Engineer: The target is a DinB-like domain-containing protein from Geomicrobium: MKKPFESFTQTIVEIERLQEFPEQDLVDPIEEGKWSIREIVAHLNAWDEQCLHNWLPDMKEGAVLEAFPEVEQFNKEQLQVREELGVKEIISAFTTDRRKLVHQLSTVDPEVRFTIGEGKREFSAESFAKMFAKHDQHHLEQIHTKLNDQ

The starting minibinder is: MEEDEDGLEVSDDYVSVNIDGRRIVVEDEEDALEGVTMIAIDLSLEARKKLRRLLAHFFGLDDDELEEFVKDNFGDNIERAFVNAMEEVKNA

Folding the sequences together gives this model.
Amino acid sequence: MKKPFESFTQTIVEIERLQEFPEQDLVDPIEEGKWSIREIVAHLNAWDEQCLHNWLPDMKEGAVLEAFPEVEQFNKEQLQVREELGVKEIISAFTTDRRKLVHQLSTVDPEVRFTIGEGKREFSAESFAKMFAKHDQHHLEQIHTKLNDQ
Amino acid sequence: MEEDEDGLEVSDDYVSVNIDGRRIVVEDEEDALEGVTMIAIDLSLEARKKLRRLLAHFFGLDDDELEEFVKDNFGDNIERAFVNAMEEVKNA
Repeated sequence: MKKPFESFTQTIVEIERLQEFPEQDLVDPIEEGKWSIREIVAHLNAWDEQCLHNWLPDMKEGAVLEAFPEVEQFNKEQLQVREELGVKEIISAFTTDRRKLVHQLSTVDPEVRFTIGEGKREFSAESFAKMFAKHDQHHLEQIHTKLNDQ
Repeated sequence: MEEDEDGLEVSDDYVSVNIDGRRIVVEDEEDALEGVTMIAIDLSLEARKKLRRLLAHFFGLDDDELEEFVKDNFGDNIERAFVNAMEEVKNA
């Protein structure tokens, strides 16, 4: 089994385990001036929805997918849209969407190559997933550091 | 093995940097490219500088060359996030 899909799927397990912690630990910022774990999961969910709705449907040979959004504005707006959701709701939304995303990515022909916006880097479904799996690992390390500091 | 004042460590097989107590390691081009787009948006300005130095060292590029390289691979919006990390001094 290819490592990027394994890591990308494993994030679901790590995020589901967050429900084992006191809610206070999940809603306090990981560090002063930074996101909470709740906000990190909301952020991961927002990018998964970007993938599901705006990138994955067009993954065909030679396609030029929609450009990456304005990153800082996208992150801010997507957290604002989710600000009224509880931790349990956000975890559930992430796990539901990530399962769907992993499944759909795995059905893309492995020989398909595409680019994103004006960028020239060619992606396959696998290299696309690997990019986001590395992003997951960065945030999982933040989460684990916060929870282990207790 | 060498480590400079920003925590950049260079060896024959990899380049790494310590960011907020975590060691980010790059062993090849795929590692470098796969990490830059999504990690940069979530780092502090100081941490983005360290990541930028790692990438510049790994690819042997100056600041302008690295920015163009990032833009060529990932487009304007990722490159802009990368550039913002480099421009803190102008606004201080």

How does it sit?

Analyst: Every structure here is computed, and every outcome reflects a predicted rating of the interface rather than a measurement. The binder's first helix lays Met38, Ile39 and Ile41 against a target patch that includes Trp47, Phe132, His135 and His138. Just beyond, binder Asp42 hydrogen-bonds to a histidine cluster. The third helix meets the target loop at Lys120 and Arg121, and the fourth covers target Phe68 through Val71.

Engineer: What happens with D42A and F74M together?

Analyst: The mutant ranks worse than the start and has no reliable placement. Alanine cannot keep loop residue Asp42's hydrogen bonds to target His43, His135 and His139, while methionine removes a third-helix ring lying against target Arg121 and Phe123. Either loss could be responsible.

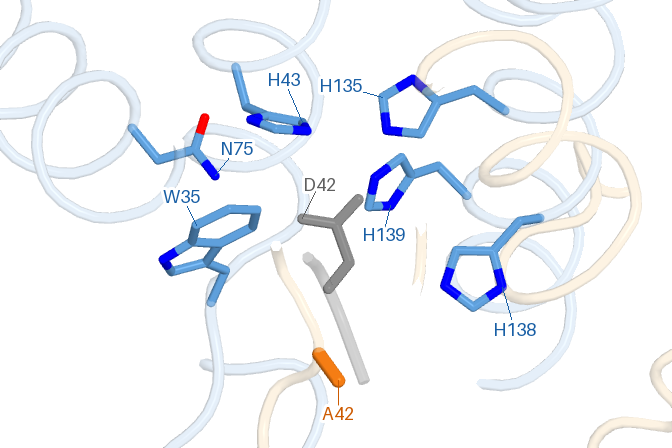
D42A is overlaid on the earlier pose, with the old side chain gray, the new one orange and target residues, including His43, His135 and His139, blue. The close-ups each come from a single predicted structure, whose polar contacts are dashed; the description keeps to bonds found in a majority of the models.

Engineer: And I78Y?

Analyst: It is predicted to weaken binding. Ile78, in the fourth helix, rests on target Phe68. Tyrosine may be too bulky there, though the mutant's pose is uncertain.

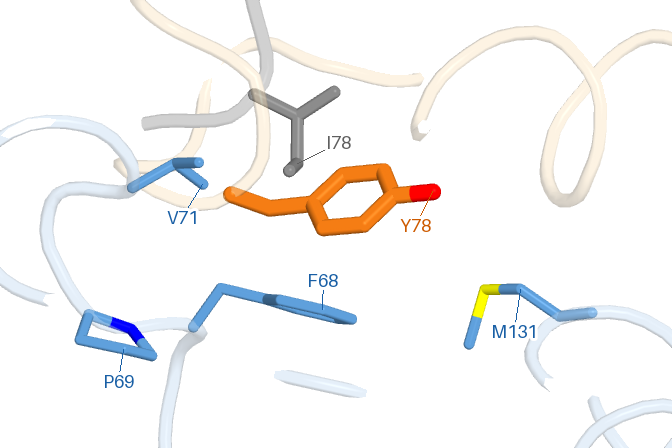
I78Y is shown near target Phe68, Pro69, Val71 and Met131.

Engineer: What about I39E with R48K?

Analyst: The modelled interaction gets weaker, with no dependable pose. Glutamate puts a charge where Ile39 packs against target His138, and lysine shortens the second-helix side chain that pairs with target Glu72. Their effects cannot be separated.

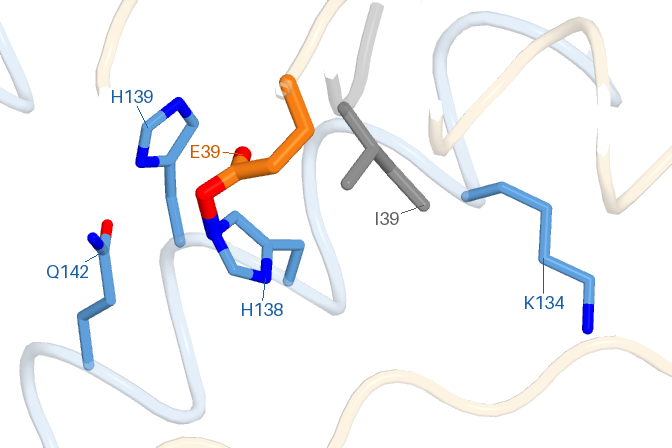
I39E appears beside target Lys134, His138, His139 and Gln142.

Engineer: How do D42T and I78W fare?

Analyst: They rank worse, and the geometry is unresolved. Threonine lacks aspartate's charge for the target histidines, and tryptophan may crowd target Phe68, but neither explanation is isolated.

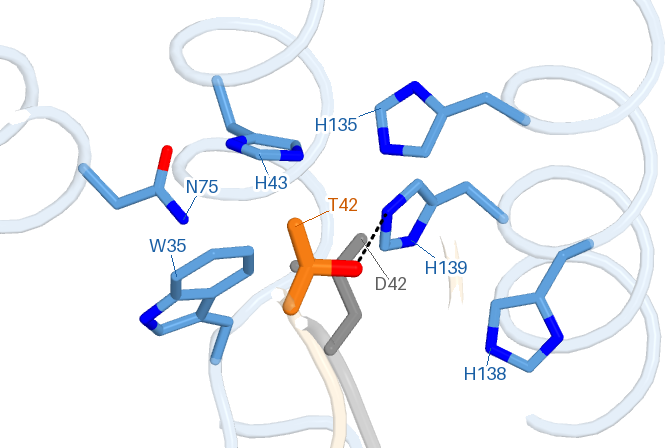
D42T is shown among target His43, His135 and His139.

Engineer: What does N77F do?

Analyst: It is predicted to destabilize the complex. Asn77, in the fourth helix, hydrogen-bonds to the backbone of target Phe68 and touches Pro69 and Glu70. The new pose is unclear, but phenylalanine's side chain cannot make that bond, a plausible cost.

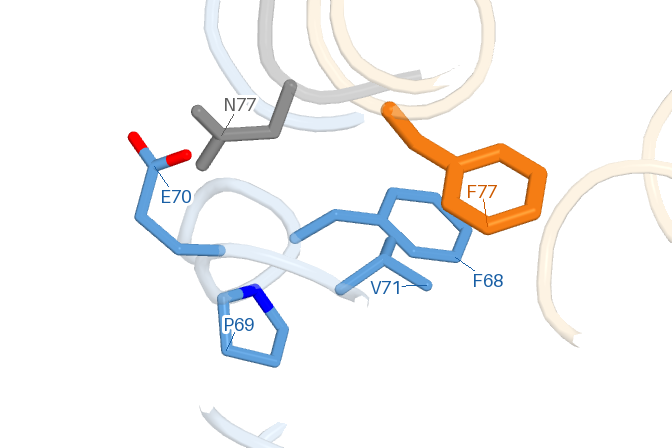
N77F appears alongside target Phe68 through Val71.

Engineer: And R22Y?

Analyst: The ranking is essentially unchanged, so the start remains the current lead. On the third strand, either side chain leans on target Glu141. Elsewhere, gains such as binder Leu43 meeting target His138 accompany losses such as binder Glu30's salt bridge to target Arg121.

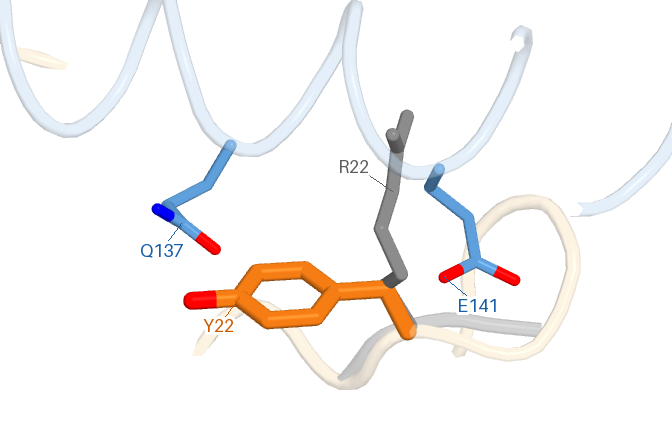
R22Y is shown near target Gln137 and Glu141, with the old binder overlaid on the new pose.

Engineer: What about I19V with E34D?

Analyst: This mutant ranks better and becomes the current lead, carrying both replacements forward. In the first helix, Glu34 lies against target Lys130 and Met131. The shorter Asp34 forms salt bridges with target Arg121 and Lys134 while still touching Met131, suggesting better placement of the same charge. Position 19, on the second strand, has no persistent target contact either way, but its contribution cannot be excluded.

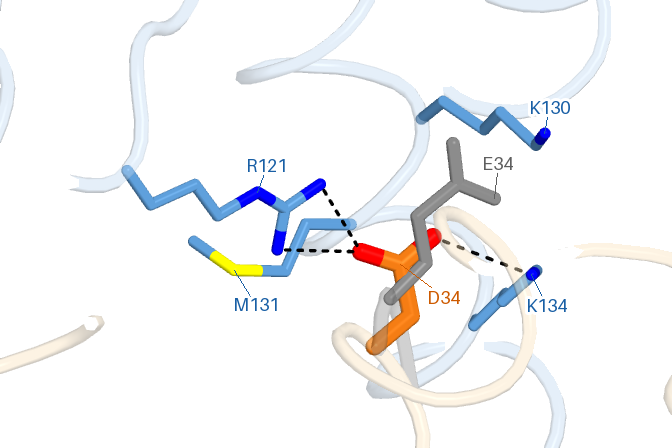
E34D appears among target Arg121, Lys130, Met131 and Lys134.

Engineer: How does I78V compare with that lead?

Analyst: It ranks worse. Valine still touches target Phe68, but with one carbon fewer it may fill the space less well. Given the tyrosine result, isoleucine's size and shape seem to suit this spot.

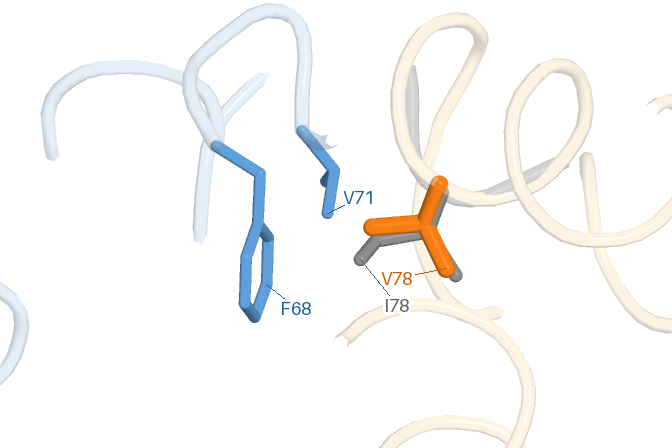
I78V is shown beside target Phe68 and Val71.

Engineer: And L33F?

Analyst: Predicted binding weakens. Leu33, in the first helix, lies against target Arg121. A rigid ring may fit there less easily, although no trustworthy pose confirms that.

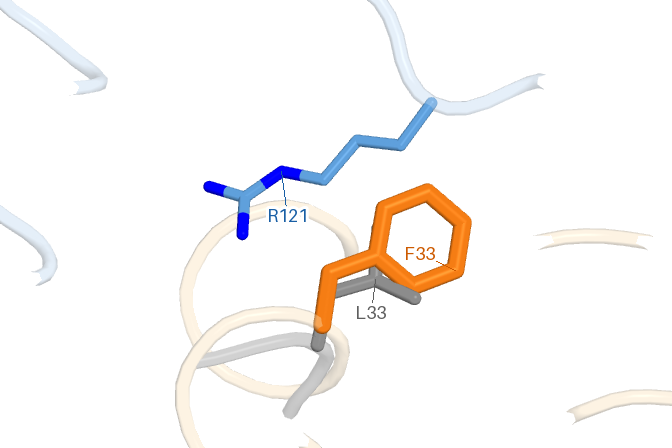
L33F appears next to target Arg121.

Engineer: What happens with R22L?

Analyst: The modelled interaction gets much weaker, and the binder cannot be placed reliably. Arginine and tyrosine both reach target Glu141, so leucine may lack the length or polar tip this position needs.

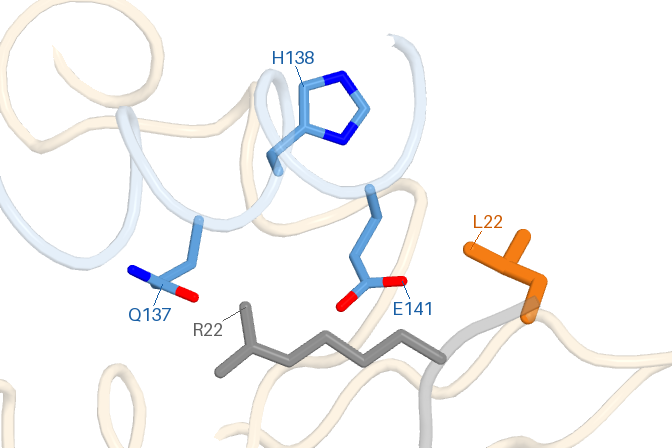
R22L is overlaid on the earlier pose near target Gln137, His138 and Glu141.

Engineer: And I41K?

Analyst: It ranks far worse. In the current lead, Ile41 nestles against target Trp47, Val71 and His135, with a backbone hydrogen bond to Asn75. Lysine's placement is uncertain, but burying a charge in this largely nonpolar patch is probably costly.

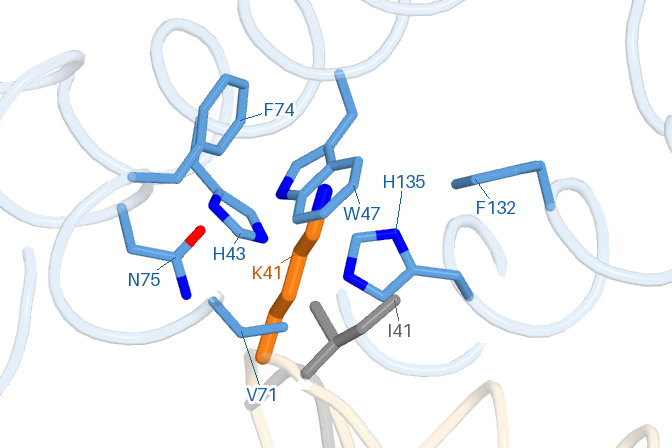
I41K is overlaid on the earlier pose among target Trp47, Val71, Asn75 and His135.

Engineer: What does T37F do?

Analyst: It is predicted to strengthen binding greatly and joins the current lead. Thr37, in the first helix, touches only target Met131, whereas phenylalanine also reaches Phe68 and Phe132. The ring likely fills a hydrophobic space that threonine leaves open. Neighboring binder Met38 also trades target His138 for Lys134 and His135.

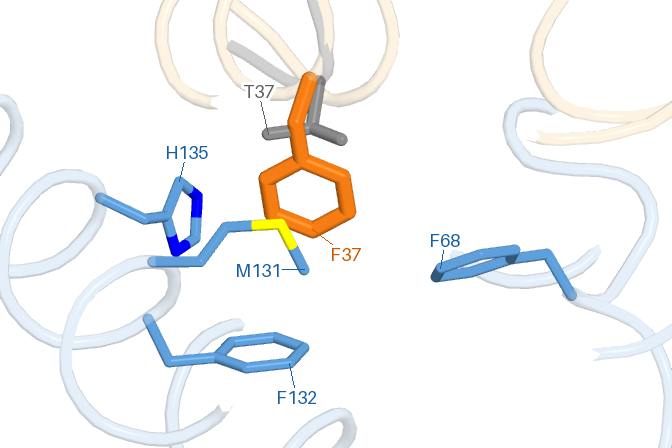
T37F is shown with target Phe68, Met131, Phe132 and His135.

Engineer: How about D34A?

Analyst: That is predicted to destabilize the complex. Alanine retains the packing against target Met131 and Lys134 but loses the salt bridges to Arg121 and Lys134. Binder Glu29 picks up target Arg121, apparently without making up the difference. This supports a role for Asp34's charge.

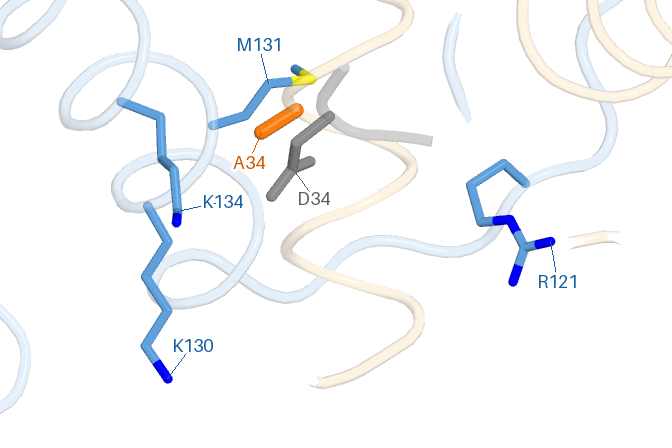
D34A appears among target Arg121, Lys130, Met131 and Lys134.

Engineer: And D31Q with R80Q?

Analyst: The pair ranks worse. In the first helix, Asp31's salt bridges to target Lys130 and Lys134 give way to a glancing contact with Lys134. In the fourth, position 80 loses an already faint contact with target Glu70. The lost bridges seem the likelier cause, but neither replacement appears alone.

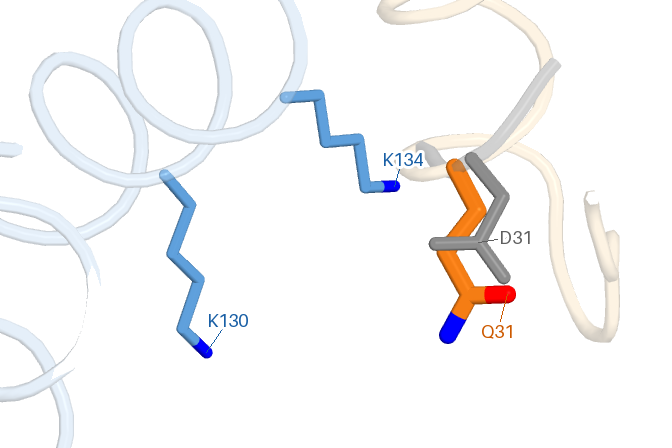
D31Q is shown beside target Lys130 and Lys134.

Engineer: What about R22Y together with S44D?

Analyst: The modelled interaction gets stronger, and both enter the current lead. Tyr22 keeps arginine's contact with target Glu141, adds packing against Gln137 and His138, and hydrogen-bonds to His138. Binder loop residue Ser44 only grazes that histidine, while Asp44 makes a backbone hydrogen bond to it and a salt bridge to target Lys34. R22Y alone is neutral in the starting design, but the background differs here, so Asp44 cannot take sole credit.

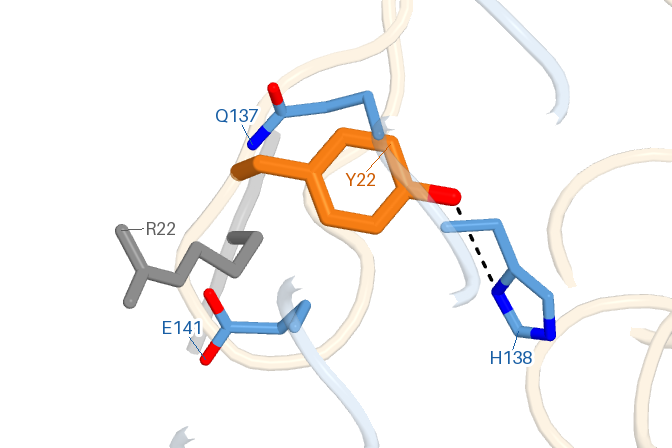
R22Y appears with target Gln137, His138 and Glu141.

Engineer: What does N73L do?

Analyst: It is predicted to weaken binding sharply. This third-helix position keeps its backbone hydrogen bonds with target Lys120 and Arg121, and leucine packs against both rather than Arg121 alone. Binder Phe74 loses target Met131, but the contacts do not explain so large a drop.

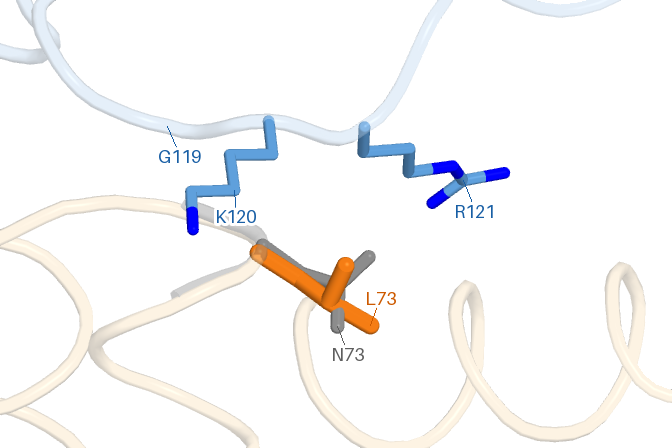
N73L is shown near target Gly119, Lys120 and Arg121.

Engineer: And E88A?

Analyst: It ranks worse. Neither side chain at this fourth-helix position makes lasting contact with the target. Binder Asp42 stops touching target Trp35, but the connection is unclear.

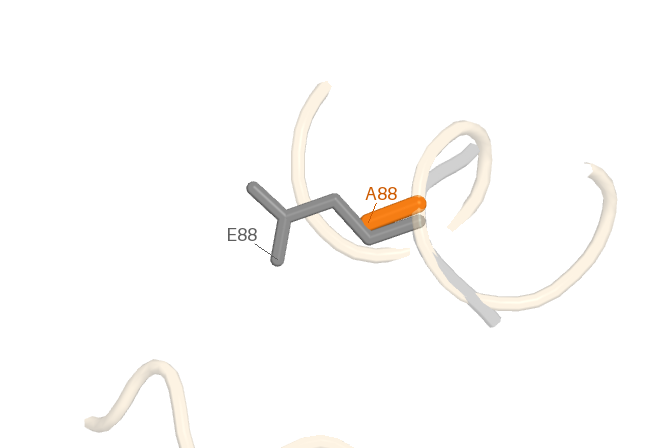
E88A is shown with no target residue close enough to draw.

Engineer: Which design comes out best overall?

Analyst: The one carrying I19V, R22Y, E34D, T37F and S44D, which ranks far better than the start and has a confidently predicted interface: MEEDEDGLEVSDDYVSVNVDGYRIVVEDEEDALDGVFMIAIDLDLEARKKLRRLLAHFFGLDDDELEEFVKDNFGDNIERAFVNAMEEVKNA

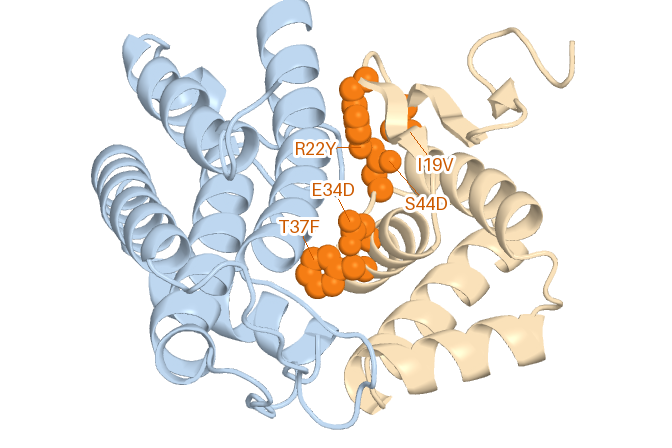
The final complex shows the target in pale blue and the binder in pale orange, with side chains changed from the start as orange spheres.

Engineer: So what does this target want from a binder?

Analyst: The predictions favor a hydrophobic center. Binder Phe37, the clearest single gain, meets target Phe68, Met131 and Phe132, supported by Ile41 against target Trp47 and Ile78 against target Phe68. Alongside it they favor aspartates at binder positions 31 and 34, facing the target's basic patch of Arg121, Lys130 and Lys134. Binder Tyr22 and Asp44 are favored as a pair around target His138.

They also favor keeping binder Leu33, Asn73 and Asn77 against the target loops, and Glu88 despite its lack of contact. Binder Asp42 looks worth retaining, though that evidence comes only from paired replacements. The changes to avoid are lysine at 41, leucine at 22 or 73, phenylalanine at 33 or 77, a larger or smaller side chain at 78, and removing the acids that face the basic patch.